# Fitting an antibody to an alpha/beta hydrolase fold

The target is an alpha/beta fold hydrolase from Bacteroidota, possibly one domain of a longer protein. The binder is an antibody Fv, a heavy-chain and a light-chain variable domain. Every structure and every verdict on binding here was computed, not measured at the bench.

Target sequence: MEYKEFNHIKCFVNGIRLHVRMAGDGQPVLLMHGWLGTSYSWRHVAPKLVAAGYRVICPDMRGNGDSDKPLHGYDGLSLVEDMRQMLPQLGVTGKVHAAGWIMGQYGWS

Starting design: VH: EVQLLESGGGLVQPGGSLRLSCAASGFNPVVSILSWVRQAPGKGLEWVSAINLIDDEPYYADSVKGRFTISRDNSKNTLYLQMNSLRAEDTAVYYCAKGSMFSDYFDFWGQGTLVTVSS VL: DIQMTQSPSSLSASVGDRVTITCRASQSYGSIVNWYQQKPGKAPKLLIYATSNLESGVPSRFSGSGSGTDFTLTISSLQPEDFATYYCQQLSSGTWTFGQGTKVEIK

Predicted starting complex, target first:
């Protein structure tokens, strides 16, 4: 599966609408892009994870890509809360692996 | 089970070159990060280099940039460290260690291979 | 780049003593820390990950805590097999950084 075939999903979380690219079945993994990026940063990595049997979730973080761009809420706690509200809407109720953004590198599971 | 076995250590003169190998198996390579961590005699642990196996993106400590190259053989589960322009301070036991792209720690370690840089 | 400073560099204690080792990071990005144990002549072994989580097989006498820049490893009742050197570690911006180590000697 190529990245362009990933689903496009909208989630209303923490007062904003997030755009999410998602594909695959299996253990969920959350890929969070860096500053000034979008979910497109994962276009080469995400398909490999799908092929390896993971369910891959790539949001456009607030202020980026096709997600809402509010004037506020770019602190780390607000970004974590966005993800905490998003994941249940995507059917993720257990542990999730995370990669990317420095906060995610410290285990947001 | 995860197995990491280093080889290729030995005695080498300053300015010389040496290539270390790590035979690595028993894990999902797609999500793994493989790393070299060294320890000079009587000293602490020092991270040297890592490679993210999903995209082969390499990372280096400042002390080795430009002299060491991390790589792997896509057809074999083998990690390499090419060490050029070796110095006396590169003398250490070199460990192969494994983490994942989803964690910031090394949960599996090999037994190490000794590199001695001496006249 | 993060600097990691451990205290003390070495200590001696008796079997049954409570031992505390500290690790201080030079920066405070909501950081977490990992702890490793290394016995003489052996490879390091992961002990605690994400500040407070015990790796499988690690005795419950070990615990970790801390936040910000200050982290601790505690051994509630030191045992003879705990003679080792302990290292803290963080990952930041593609750099894995270890503390200089704390050697624990049994009296």
């Amino acid at each position: 599966m190529e990245y362009k075939e990933f689903n496009h999903i909208k989630c209303f979380v923490n007062g904003i609408r997030l755009h999410v690219r998602m594909a695959g079945d299996g253990q969920p993994v959350l890929l969070m892009h860096g500053w000034l990026g979008t979910s497109y940063s994962w276009r080469h990595v995400a398909p490999k994870l799908v092929a390896a049997g993971y369910r891959v979730i790539c949001p456009d973080m607030r202020g980026n890509g096709d997600s809402d761009k509010p004037l506020h809420g770019y602190d780390g706690l607000s970004l974590v809360e966005d993800m905490r509200q998003m994941l249940p809407q995507l059917g993720v109720t257990g542990k999730v692996h995370a990669a990317g953004w420095i906060m995610g590198q410290y285990g947001w599971s | 089970e995860v197995q990491l076995l280093e080889s290729g250590g030995g005695l080498v003169q300053p300015g010389g070159s040496l290539r270390l190998s790590c035979a690595a198996s028993g894990f999902n390579p797609v999500v793994s990060i493989l790393s070299w961590v060294r320890q000079a005699p009587g000293k602490g642990l020092e991270w040297v280099s890592a490679i993210n196996l999903i995209d082969d993106e390499p990372y280096y400590a400042d002390s080795v940039k430009g002299r060491f190259t991390i790589s792997r053989d896509n057809s074999k589960n083998t990690l390499y460290l090419q060490m050029n322009s070796l110095r006396a301070e590169d003398t250490a036991v070199y460990y192969c260690a494994k983490g994942s792209m989803f964690s910031d720690y090394f949960d599996f370690w090999g037994q190490g291979t000794l590199v001695t840089v001496s006249s | 780049d993060i600097q990691m400073t451990q205290s003390p560099s070495s200590l001696s204690a008796s079997v049954g003593d409570r031992v505390t080792i500290t690790c201080r990071a030079s920066q405070s990005y909501g950081s977490i820390v990992n702890w490793y144990q290394q016995k003489p002549g052996k490879a390091p072994k992961l002990l605690i990950y994400a500040t407070s989580n015990l790796e499988s097989g690690v005795p419950s006498r070990f615990s970790g805590s801390g936040s910000g820049t200050d982290f601790t490893l505690t051994i509630s009742s030191l045992q003879p097999e705990d003679f080792a050197t302990y290292y803290c570690q963080q990952l930041s911006s593609g750099t894995w950084t270890f503390g200089q180590g704390t050697k624990v000697e049994i009296k």

Residues are numbered sequentially along each chain.

In the starting model, the heavy chain did most of the work. In CDR-H2, heavy-chain Ile54 lay against Val45, Lys48 and Leu49 on a target helix, and its backbone hydrogen-bonded to Lys48. From CDR-H1, heavy-chain Val30 met the target's Ala52 and Val31 met its Tyr54. In CDR-H3, heavy-chain Met101 sat on the target's Leu49, while Phe102 reached its Val29, His97 and Ala99. The light chain contributed Ile32, against the target's Tyr106. This was the first baseline. Each candidate below altered the baseline of its moment.

## Heavy-chain Asn52 to Val and Ser103 to Glu, light-chain Leu91 to Phe

This candidate put one mutation in each of CDR-H2, CDR-H3 and CDR-L3. It ranked better and became the new baseline. Neither heavy-chain position had a steady target contact before or after. Light-chain Leu91 had grazed the target's Gln105 and Tyr106; Phe91 grazed Gly104 instead. The pose shifted, and unchanged heavy-chain Phe102 gained the target's Tyr54. That gain may have helped, but the mutations came together and none can be credited alone.

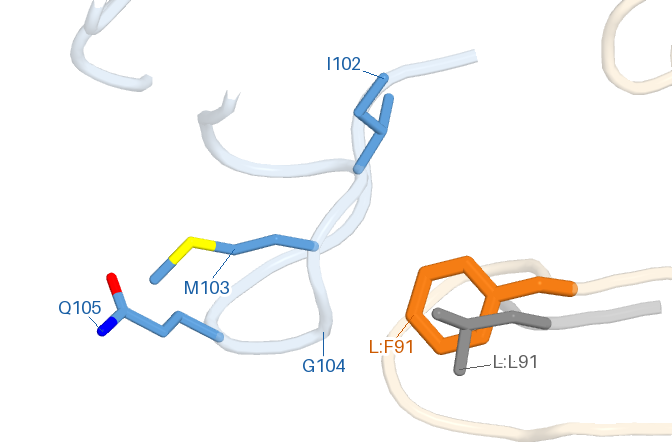
Light-chain Leu91 to Phe near the target's Ile102, Met103, Gly104 and Gln105, with the old side chain gray, the new one orange and target residues blue. Here and below, any dashes link polar atoms that lie close in one sampled model; the text counts only contacts that most of the models share.

## Heavy-chain Asn28 to Tyr, light-chain Tyr29 to Ser and Gly30 to Ala

These mutations altered CDR-H1 and CDR-L1. The calculation strongly disfavored them, and the baseline stood. Beforehand, heavy-chain Asn28 only brushed the target's Tyr54, light-chain Gly30 only brushed its Ser109, and light-chain Tyr29 had no steady contact. The new complex could not be placed reliably, and such slight contacts do not explain so large a drop.

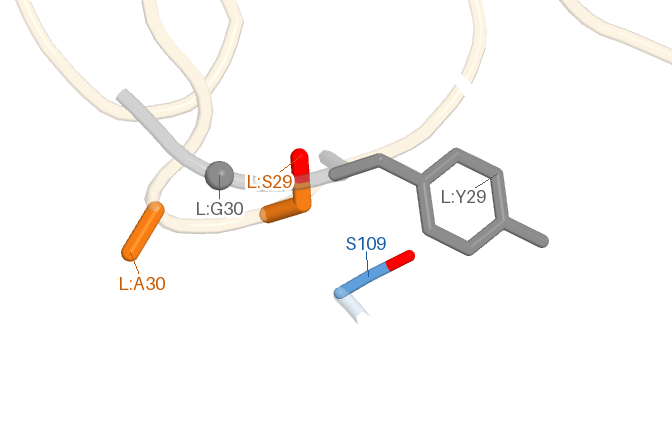
Light-chain Tyr29 to Ser and Gly30 to Ala near the target's Ser109, with the variant laid onto the earlier pose.

## Heavy-chain Val31 to Glu, Tyr59 to Arg and Phe102 to Ser

One mutation fell in each heavy-chain CDR. The candidate ranked far worse and was dropped. Val31 had rested on the target's Tyr54, and Phe102 had reached Val29, Tyr54, His97 and Ala99; Tyr59 had no steady contact. No trustworthy placement emerged for the variant. Serine is probably too small and polar to replace Phe102's aromatic ring, though the other changes may share the blame.

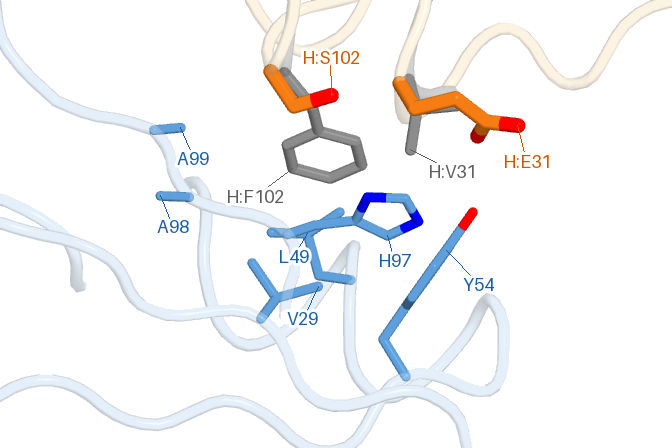
Heavy-chain Phe102 to Ser and Val31 to Glu near the target's Val29, Tyr54, His97 and Ala99, with the variant laid onto the earlier pose.

## Heavy-chain Val30 to Lys and Met101 to Leu, light-chain Phe91 to Gln

This candidate changed CDR-H1, CDR-H3 and CDR-L3. It was heavily disfavored by the calculation, so the baseline held. Val30 had sat on the target's Ala52 and Met101 on its Leu49, while light-chain Phe91 made only a glancing contact with Gly104. The model offered no dependable new pose. A charged lysine was likely a poor substitute for valine beside Ala52, but its share of the loss is unknown.

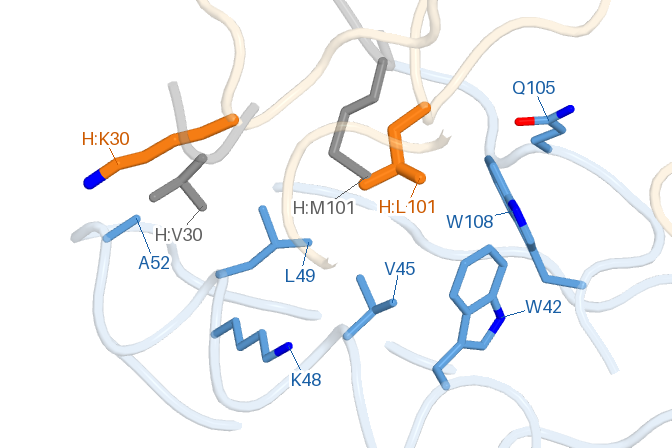
Heavy-chain Met101 to Leu and Val30 to Lys near the target's Lys48, Leu49 and Ala52.

## Heavy-chain Asp55 to Gln, light-chain Gly30 to Ser and Ser92 to Ala

Here the mutations were in CDR-H2, CDR-L1 and CDR-L3. The candidate ranked about level with the baseline, which was kept. Asp55 had skimmed the target's Val45; Gln55 rested more firmly on Val45 and Met103. Light-chain Ser30 lost a faint touch on the target's Ser109, and position 92 had no steady contact either way. The pose shifted, and the added contact at position 55 brought no overall gain.

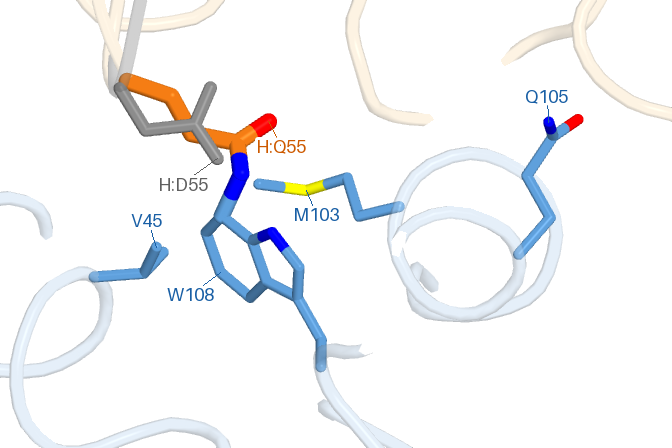
Heavy-chain Asp55 to Gln near the target's Val45, Met103, Gln105 and Trp108.

## Heavy-chain Phe102 to Tyr, light-chain Phe91 to His and Ser93 to Leu

This candidate altered the tip of CDR-H3 and two CDR-L3 positions. It ranked far worse and was set aside. Heavy-chain Phe102 had contacted the target's Val29, Tyr54, His97 and Ala99; light-chain Phe91 had only grazed Gly104, and Ser93 had no steady contact. The variant had no reliable pose. Tyrosine keeps the ring but adds a polar hydroxyl, which may have been unwelcome in this partly apolar site.

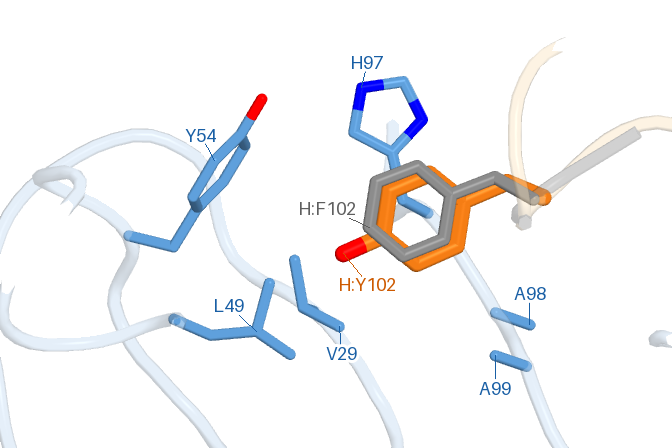
Heavy-chain Phe102 to Tyr near the target's Val29, Tyr54, His97 and Ala99, with the variant laid onto the earlier pose.

## Heavy-chain Tyr59 to Phe and Phe102 to Ile, light-chain Gly30 to Ser

These mutations touched CDR-H2, CDR-H3 and CDR-L1. The calculation disfavored the set by a wide margin, leaving the baseline in place. Tyr59 had no steady contact and light-chain Gly30 only a faint one with the target's Ser109, whereas Phe102 touched Val29, Tyr54, His97 and Ala99. Placement of the variant was unreliable. Isoleucine is apolar but lacks an aromatic ring, a plausible though unisolated reason.

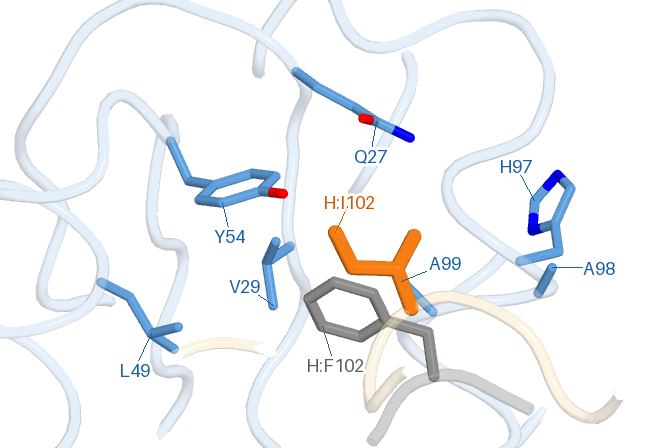
Heavy-chain Phe102 to Ile near the target's Val29, Tyr54, His97 and Ala99.

## Heavy-chain Ile33 to Val and Met101 to Ile, light-chain Trp96 to Val

This candidate changed CDR-H1, CDR-H3 and CDR-L3. It was favored by the calculation and became the new baseline. The pose shifted toward the target's Trp101: heavy-chain Val33 and light-chain Val96 now lay against it, as did unchanged heavy-chain Ala50 and Phe106. Heavy-chain Ile101 left the target's Leu49 for Ile102 and formed backbone-to-backbone hydrogen bonds with Trp101 and Ile102; heavy-chain Glu103 formed another with Trp101. Heavy-chain Phe102 gave up the target's Ala99. The smaller valines may have made room for the bulky tryptophan, though the three changes were not separated.

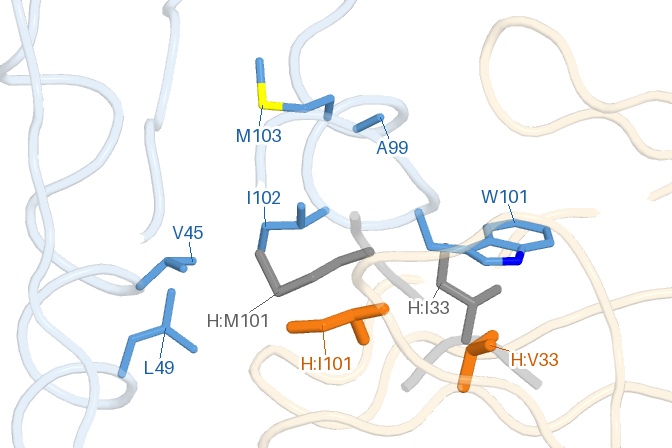
Heavy-chain Met101 to Ile and Ile33 to Val near the target's Leu49, Trp101 and Ile102.

## Heavy-chain Ile101 to Leu, Phe102 to Tyr and Asp104 to Arg

All three mutations lay in CDR-H3. The candidate ranked far worse, and the baseline remained. Ile101 had supplied the backbone bonds to the target's Trp101 and Ile102, Phe102 had covered Val29, Tyr54, His97 and Ile102, and Asp104 had skimmed Gly100 and Trp101. None of this could be traced in the variant, which lacked a credible pose. Arginine reverses the charge at position 104 and is much larger, a possible source of disruption.

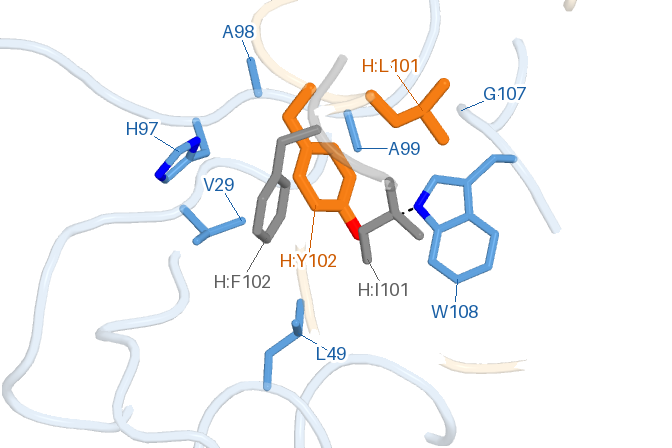
Heavy-chain Phe102 to Tyr and Ile101 to Leu near the target's Val29, Leu49, His97 and Ala99.

## Heavy-chain Val30 to Leu and Val33 to Ile, light-chain Phe91 to Gln

Two CDR-H1 positions and one in CDR-L3 were altered. The calculation strongly disfavored the result, and it was not carried forward. Heavy-chain Leu30 moved from the target's Lys48 to Ala52, and Ile33 stayed on Trp101. Light-chain Gln91 kept Trp101 but lost Gly100 and Gly104. Heavy-chain Tyr59 gained hydrogen bonds to the backbone of Trp101 and to Gln105, yet the backbone pairings of heavy-chain Ile101 with Trp101 and Ile102, and of Glu103 with Trp101, disappeared; Ile101 paired with Gly100 instead. Polar glutamine was probably a weaker partner for Trp101 than phenylalanine.

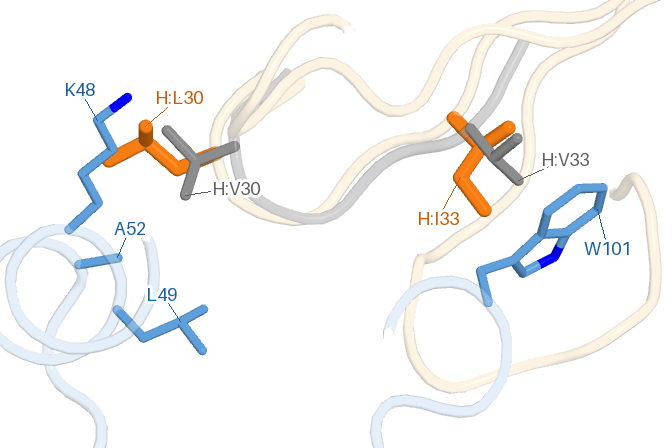
Heavy-chain Val30 to Leu and Val33 to Ile near the target's Lys48, Ala52 and Trp101.

## Heavy-chain Val30 to Leu and Ile101 to Pro, light-chain Val96 to Phe

This candidate spanned CDR-H1, CDR-H3 and CDR-L3. It ranked far worse, and the baseline was retained. Before the change, heavy-chain Val30 met the target's Lys48, Ile101 bonded through its backbone to Trp101 and Ile102, and light-chain Val96 lay on Trp101. The variant had no convincing pose. Proline lacks a backbone N–H, so it was likely ill suited to a position relying on backbone hydrogen bonds.

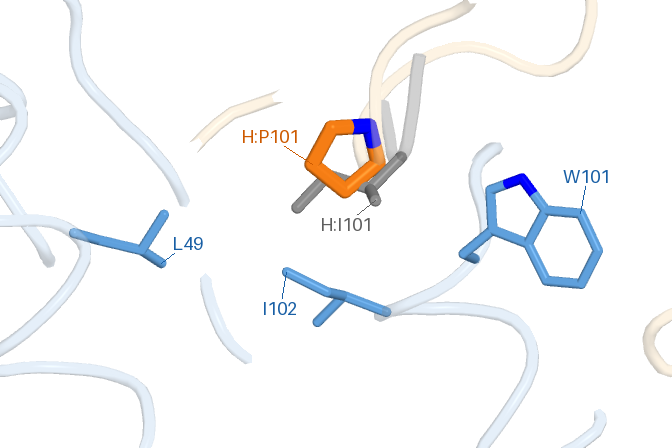
Heavy-chain Ile101 to Pro near the target's Leu49, Trp101 and Ile102.

## Heavy-chain Val30 to Lys, Val31 to Ser and Asp55 to Pro

These mutations sat in CDR-H1 and CDR-H2. The set was disfavored by a large margin and abandoned. The binder took up a different pose: Lys30 lay on the target's His44 rather than Lys48, Pro55 met Tyr40 and Arg43, and Ser31 lost Tyr54 without finding a steady replacement. Serine's small, polar side chain may have offered Tyr54 too little, but the change of pose blurs any single cause.

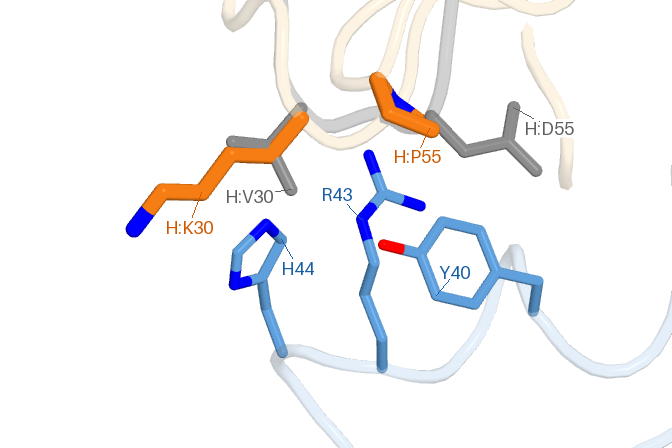
Heavy-chain Asp55 to Pro and Val30 to Lys near the target's Tyr40, Arg43 and His44, with the old binder laid onto the new pose.

## Heavy-chain Ile101 to Leu and Asp104 to Trp, light-chain Ser93 to Asn

Two CDR-H3 positions and one in CDR-L3 changed. The candidate ranked far worse, so the baseline stayed. Heavy-chain Leu101 turned to the target's Trp108, losing its bonds to Trp101 and Ile102, and Trp104 only grazed Trp108. Light-chain Asn93 exchanged a faint touch on Gly104 for one on Gln105. As the pose shifted, heavy-chain Val33, Ala50 and Val52 all lost the target's Trp101. The large new tryptophan may have pushed CDR-H3 aside.

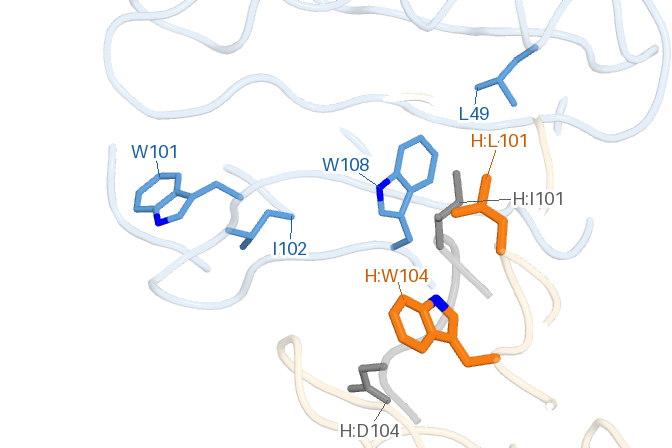
Heavy-chain Ile101 to Leu and Asp104 to Trp near the target's Leu49, Trp101, Ile102 and Trp108.

## Heavy-chain Ala50 to Met and Phe102 to Leu, light-chain Phe91 to Trp

CDR-H2, CDR-H3 and CDR-L3 each took one mutation. The calculation disfavored the candidate strongly, and the baseline was unchanged. Heavy-chain Met50 and light-chain Trp91 both lost the target's Trp101 and merely skimmed Ile102. Heavy-chain Leu102 kept Val29, Tyr54 and His97 but not Ile102. The backbone bonds from heavy-chain Ile101 and Glu103 also vanished, although Val30 gained the target's Ala52. The larger side chains at 50 and 91 probably crowded Trp101.

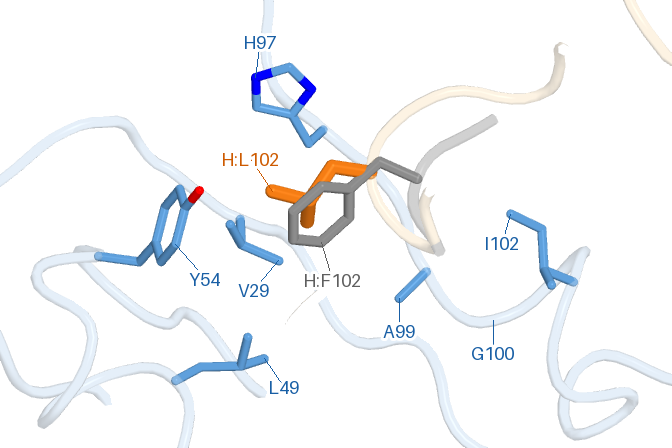
Heavy-chain Phe102 to Leu near the target's Val29, Tyr54, His97 and Ile102.

## Heavy-chain Ile54 to Leu, light-chain Phe91 to Ile and Ser93 to Asp

This candidate altered CDR-H2 and two CDR-L3 positions. It ranked far worse and went no further. Heavy-chain Leu54 preserved every contact of Ile54, including the backbone bond to the target's Lys48, so lost contacts there do not explain the result. Light-chain Ile91 held only Trp101, without Gly100 or Gly104, and Asp93 lost its light touch on Gly104. Heavy-chain Ile101 lost its bond to the target's Ile102 and gained one to Gly100. Losing the aromatic ring at light-chain 91 may have mattered.

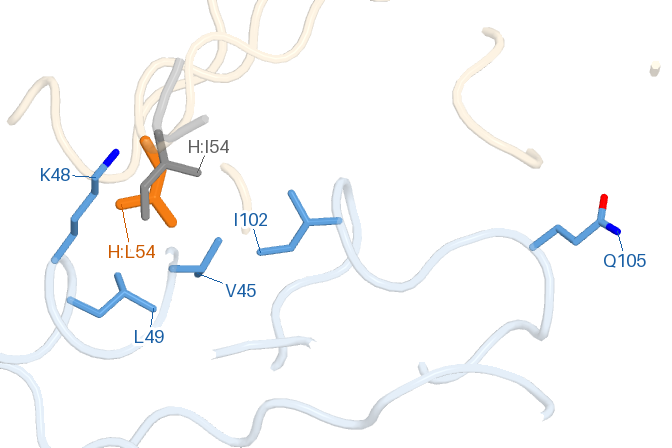
Heavy-chain Ile54 to Leu near the target's Val45, Lys48 and Leu49.

## Heavy-chain Tyr59 to Trp and Phe102 to Gly, light-chain Phe91 to Leu

Three aromatic positions were replaced, in CDR-H2, CDR-H3 and CDR-L3. The candidate was disfavored by a wide margin, and the baseline persisted. Heavy-chain Tyr59 and light-chain Phe91 had both lain on the target's Trp101, while heavy-chain Phe102 covered Val29, Tyr54, His97 and Ile102. No reliable pose was found afterward. Glycine has no side chain to fill Phe102's place, a likely contributor.

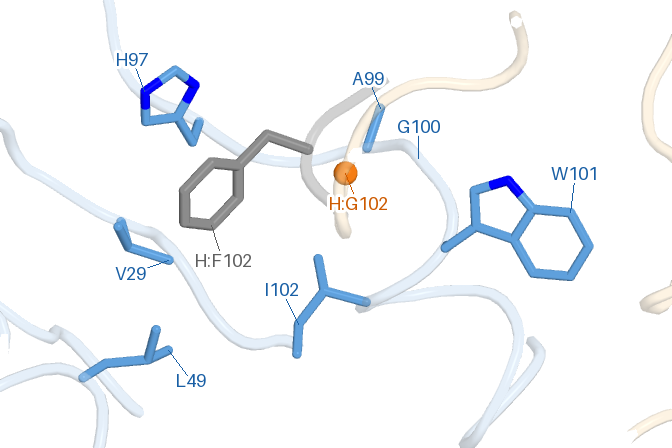
Heavy-chain Phe102 to Gly near the target's Val29, His97 and Ile102, with the variant laid onto the earlier pose.

## Heavy-chain Ala50 to Leu and Ile54 to Asp, light-chain Gly94 to Ser

Two CDR-H2 positions and one in CDR-L3 were changed. The candidate ranked far worse and was rejected. Heavy-chain Ala50 had rested on the target's Trp101, Ile54 on Val45, Lys48 and Leu49, and light-chain Gly94 had brushed Trp101 and Gly104. The variant's placement was not dependable. Aspartate probably put an unwelcome charge beside apolar Val45 and Leu49, though larger Leu50 could also have interfered.

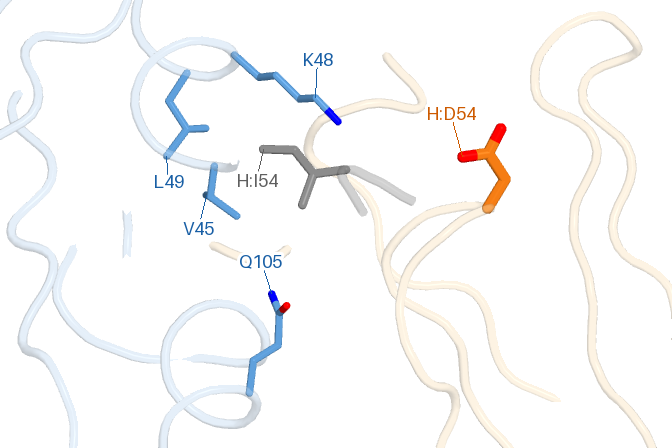
Heavy-chain Ile54 to Asp near the target's Val45, Lys48 and Leu49, with the variant laid onto the earlier pose.

## The best design

The overall best was the candidate carrying heavy-chain Ile33 to Val and Met101 to Ile with light-chain Trp96 to Val, built on the earlier heavy-chain Asn52 to Val and Ser103 to Glu with light-chain Leu91 to Phe. It ranked far better than the starting design, with a confidently predicted interface.

Final design: VH: EVQLLESGGGLVQPGGSLRLSCAASGFNPVVSVLSWVRQAPGKGLEWVSAIVLIDDEPYYADSVKGRFTISRDNSKNTLYLQMNSLRAEDTAVYYCAKGSIFEDYFDFWGQGTLVTVSS VL: DIQMTQSPSSLSASVGDRVTITCRASQSYGSIVNWYQQKPGKAPKLLIYATSNLESGVPSRFSGSGSGTDFTLTISSLQPEDFATYYCQQFSSGTVTFGQGTKVEIK

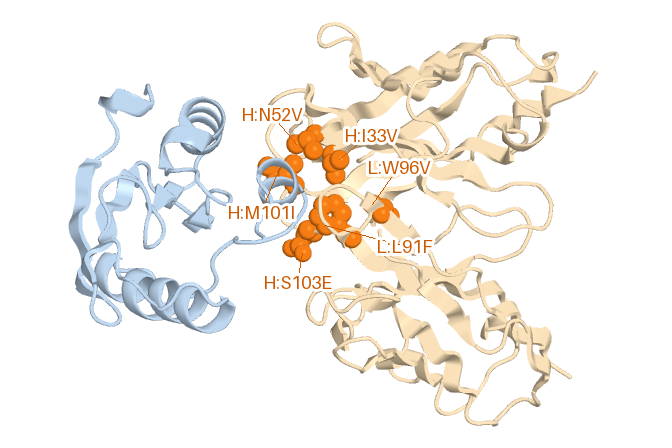
The whole final complex, with the target pale blue, the binder pale orange and the side chains that differ from the start shown as orange spheres.

## What this target wants from a binder

The predictions favored a binder that enclosed the target's Trp101. Small apolar residues did this at heavy-chain 33, 50 and 52 and light-chain 96, helped by heavy-chain Trp47, Tyr59 and Phe106. Larger residues at heavy-chain 50 appeared only in losing sets, as did Phe at light-chain 96. Ile at heavy-chain 33 kept its contact, so the case against it is weaker.

Heavy-chain Phe102 served the patch formed by the target's Val29, Tyr54, His97 and Ile102. Every replacement tried, whether polar, aliphatic, glycine or tyrosine, belonged to a losing set, so keeping Phe is the safest reading. Light-chain 91 likewise favored Phe: polar, aliphatic and larger aromatic substitutes all fared badly in combination.

At heavy-chain 101, Ile accompanied the backbone bonds to Trp101 and Ile102; Leu and Pro are best avoided there. Heavy-chain 54 needs an apolar side chain against Val45, Lys48 and Leu49. Leu preserved those contacts despite its set's poor rank, while Asp looks riskier. Small apolar valines suited heavy-chain 30 and 31, where charged or polar replacements did poorly, as did Leu at 30. Heavy-chain 55 tolerated Gln without benefit.

Because mutations were always tested in groups, these are preferences of the predictions, not proven effects of single residues.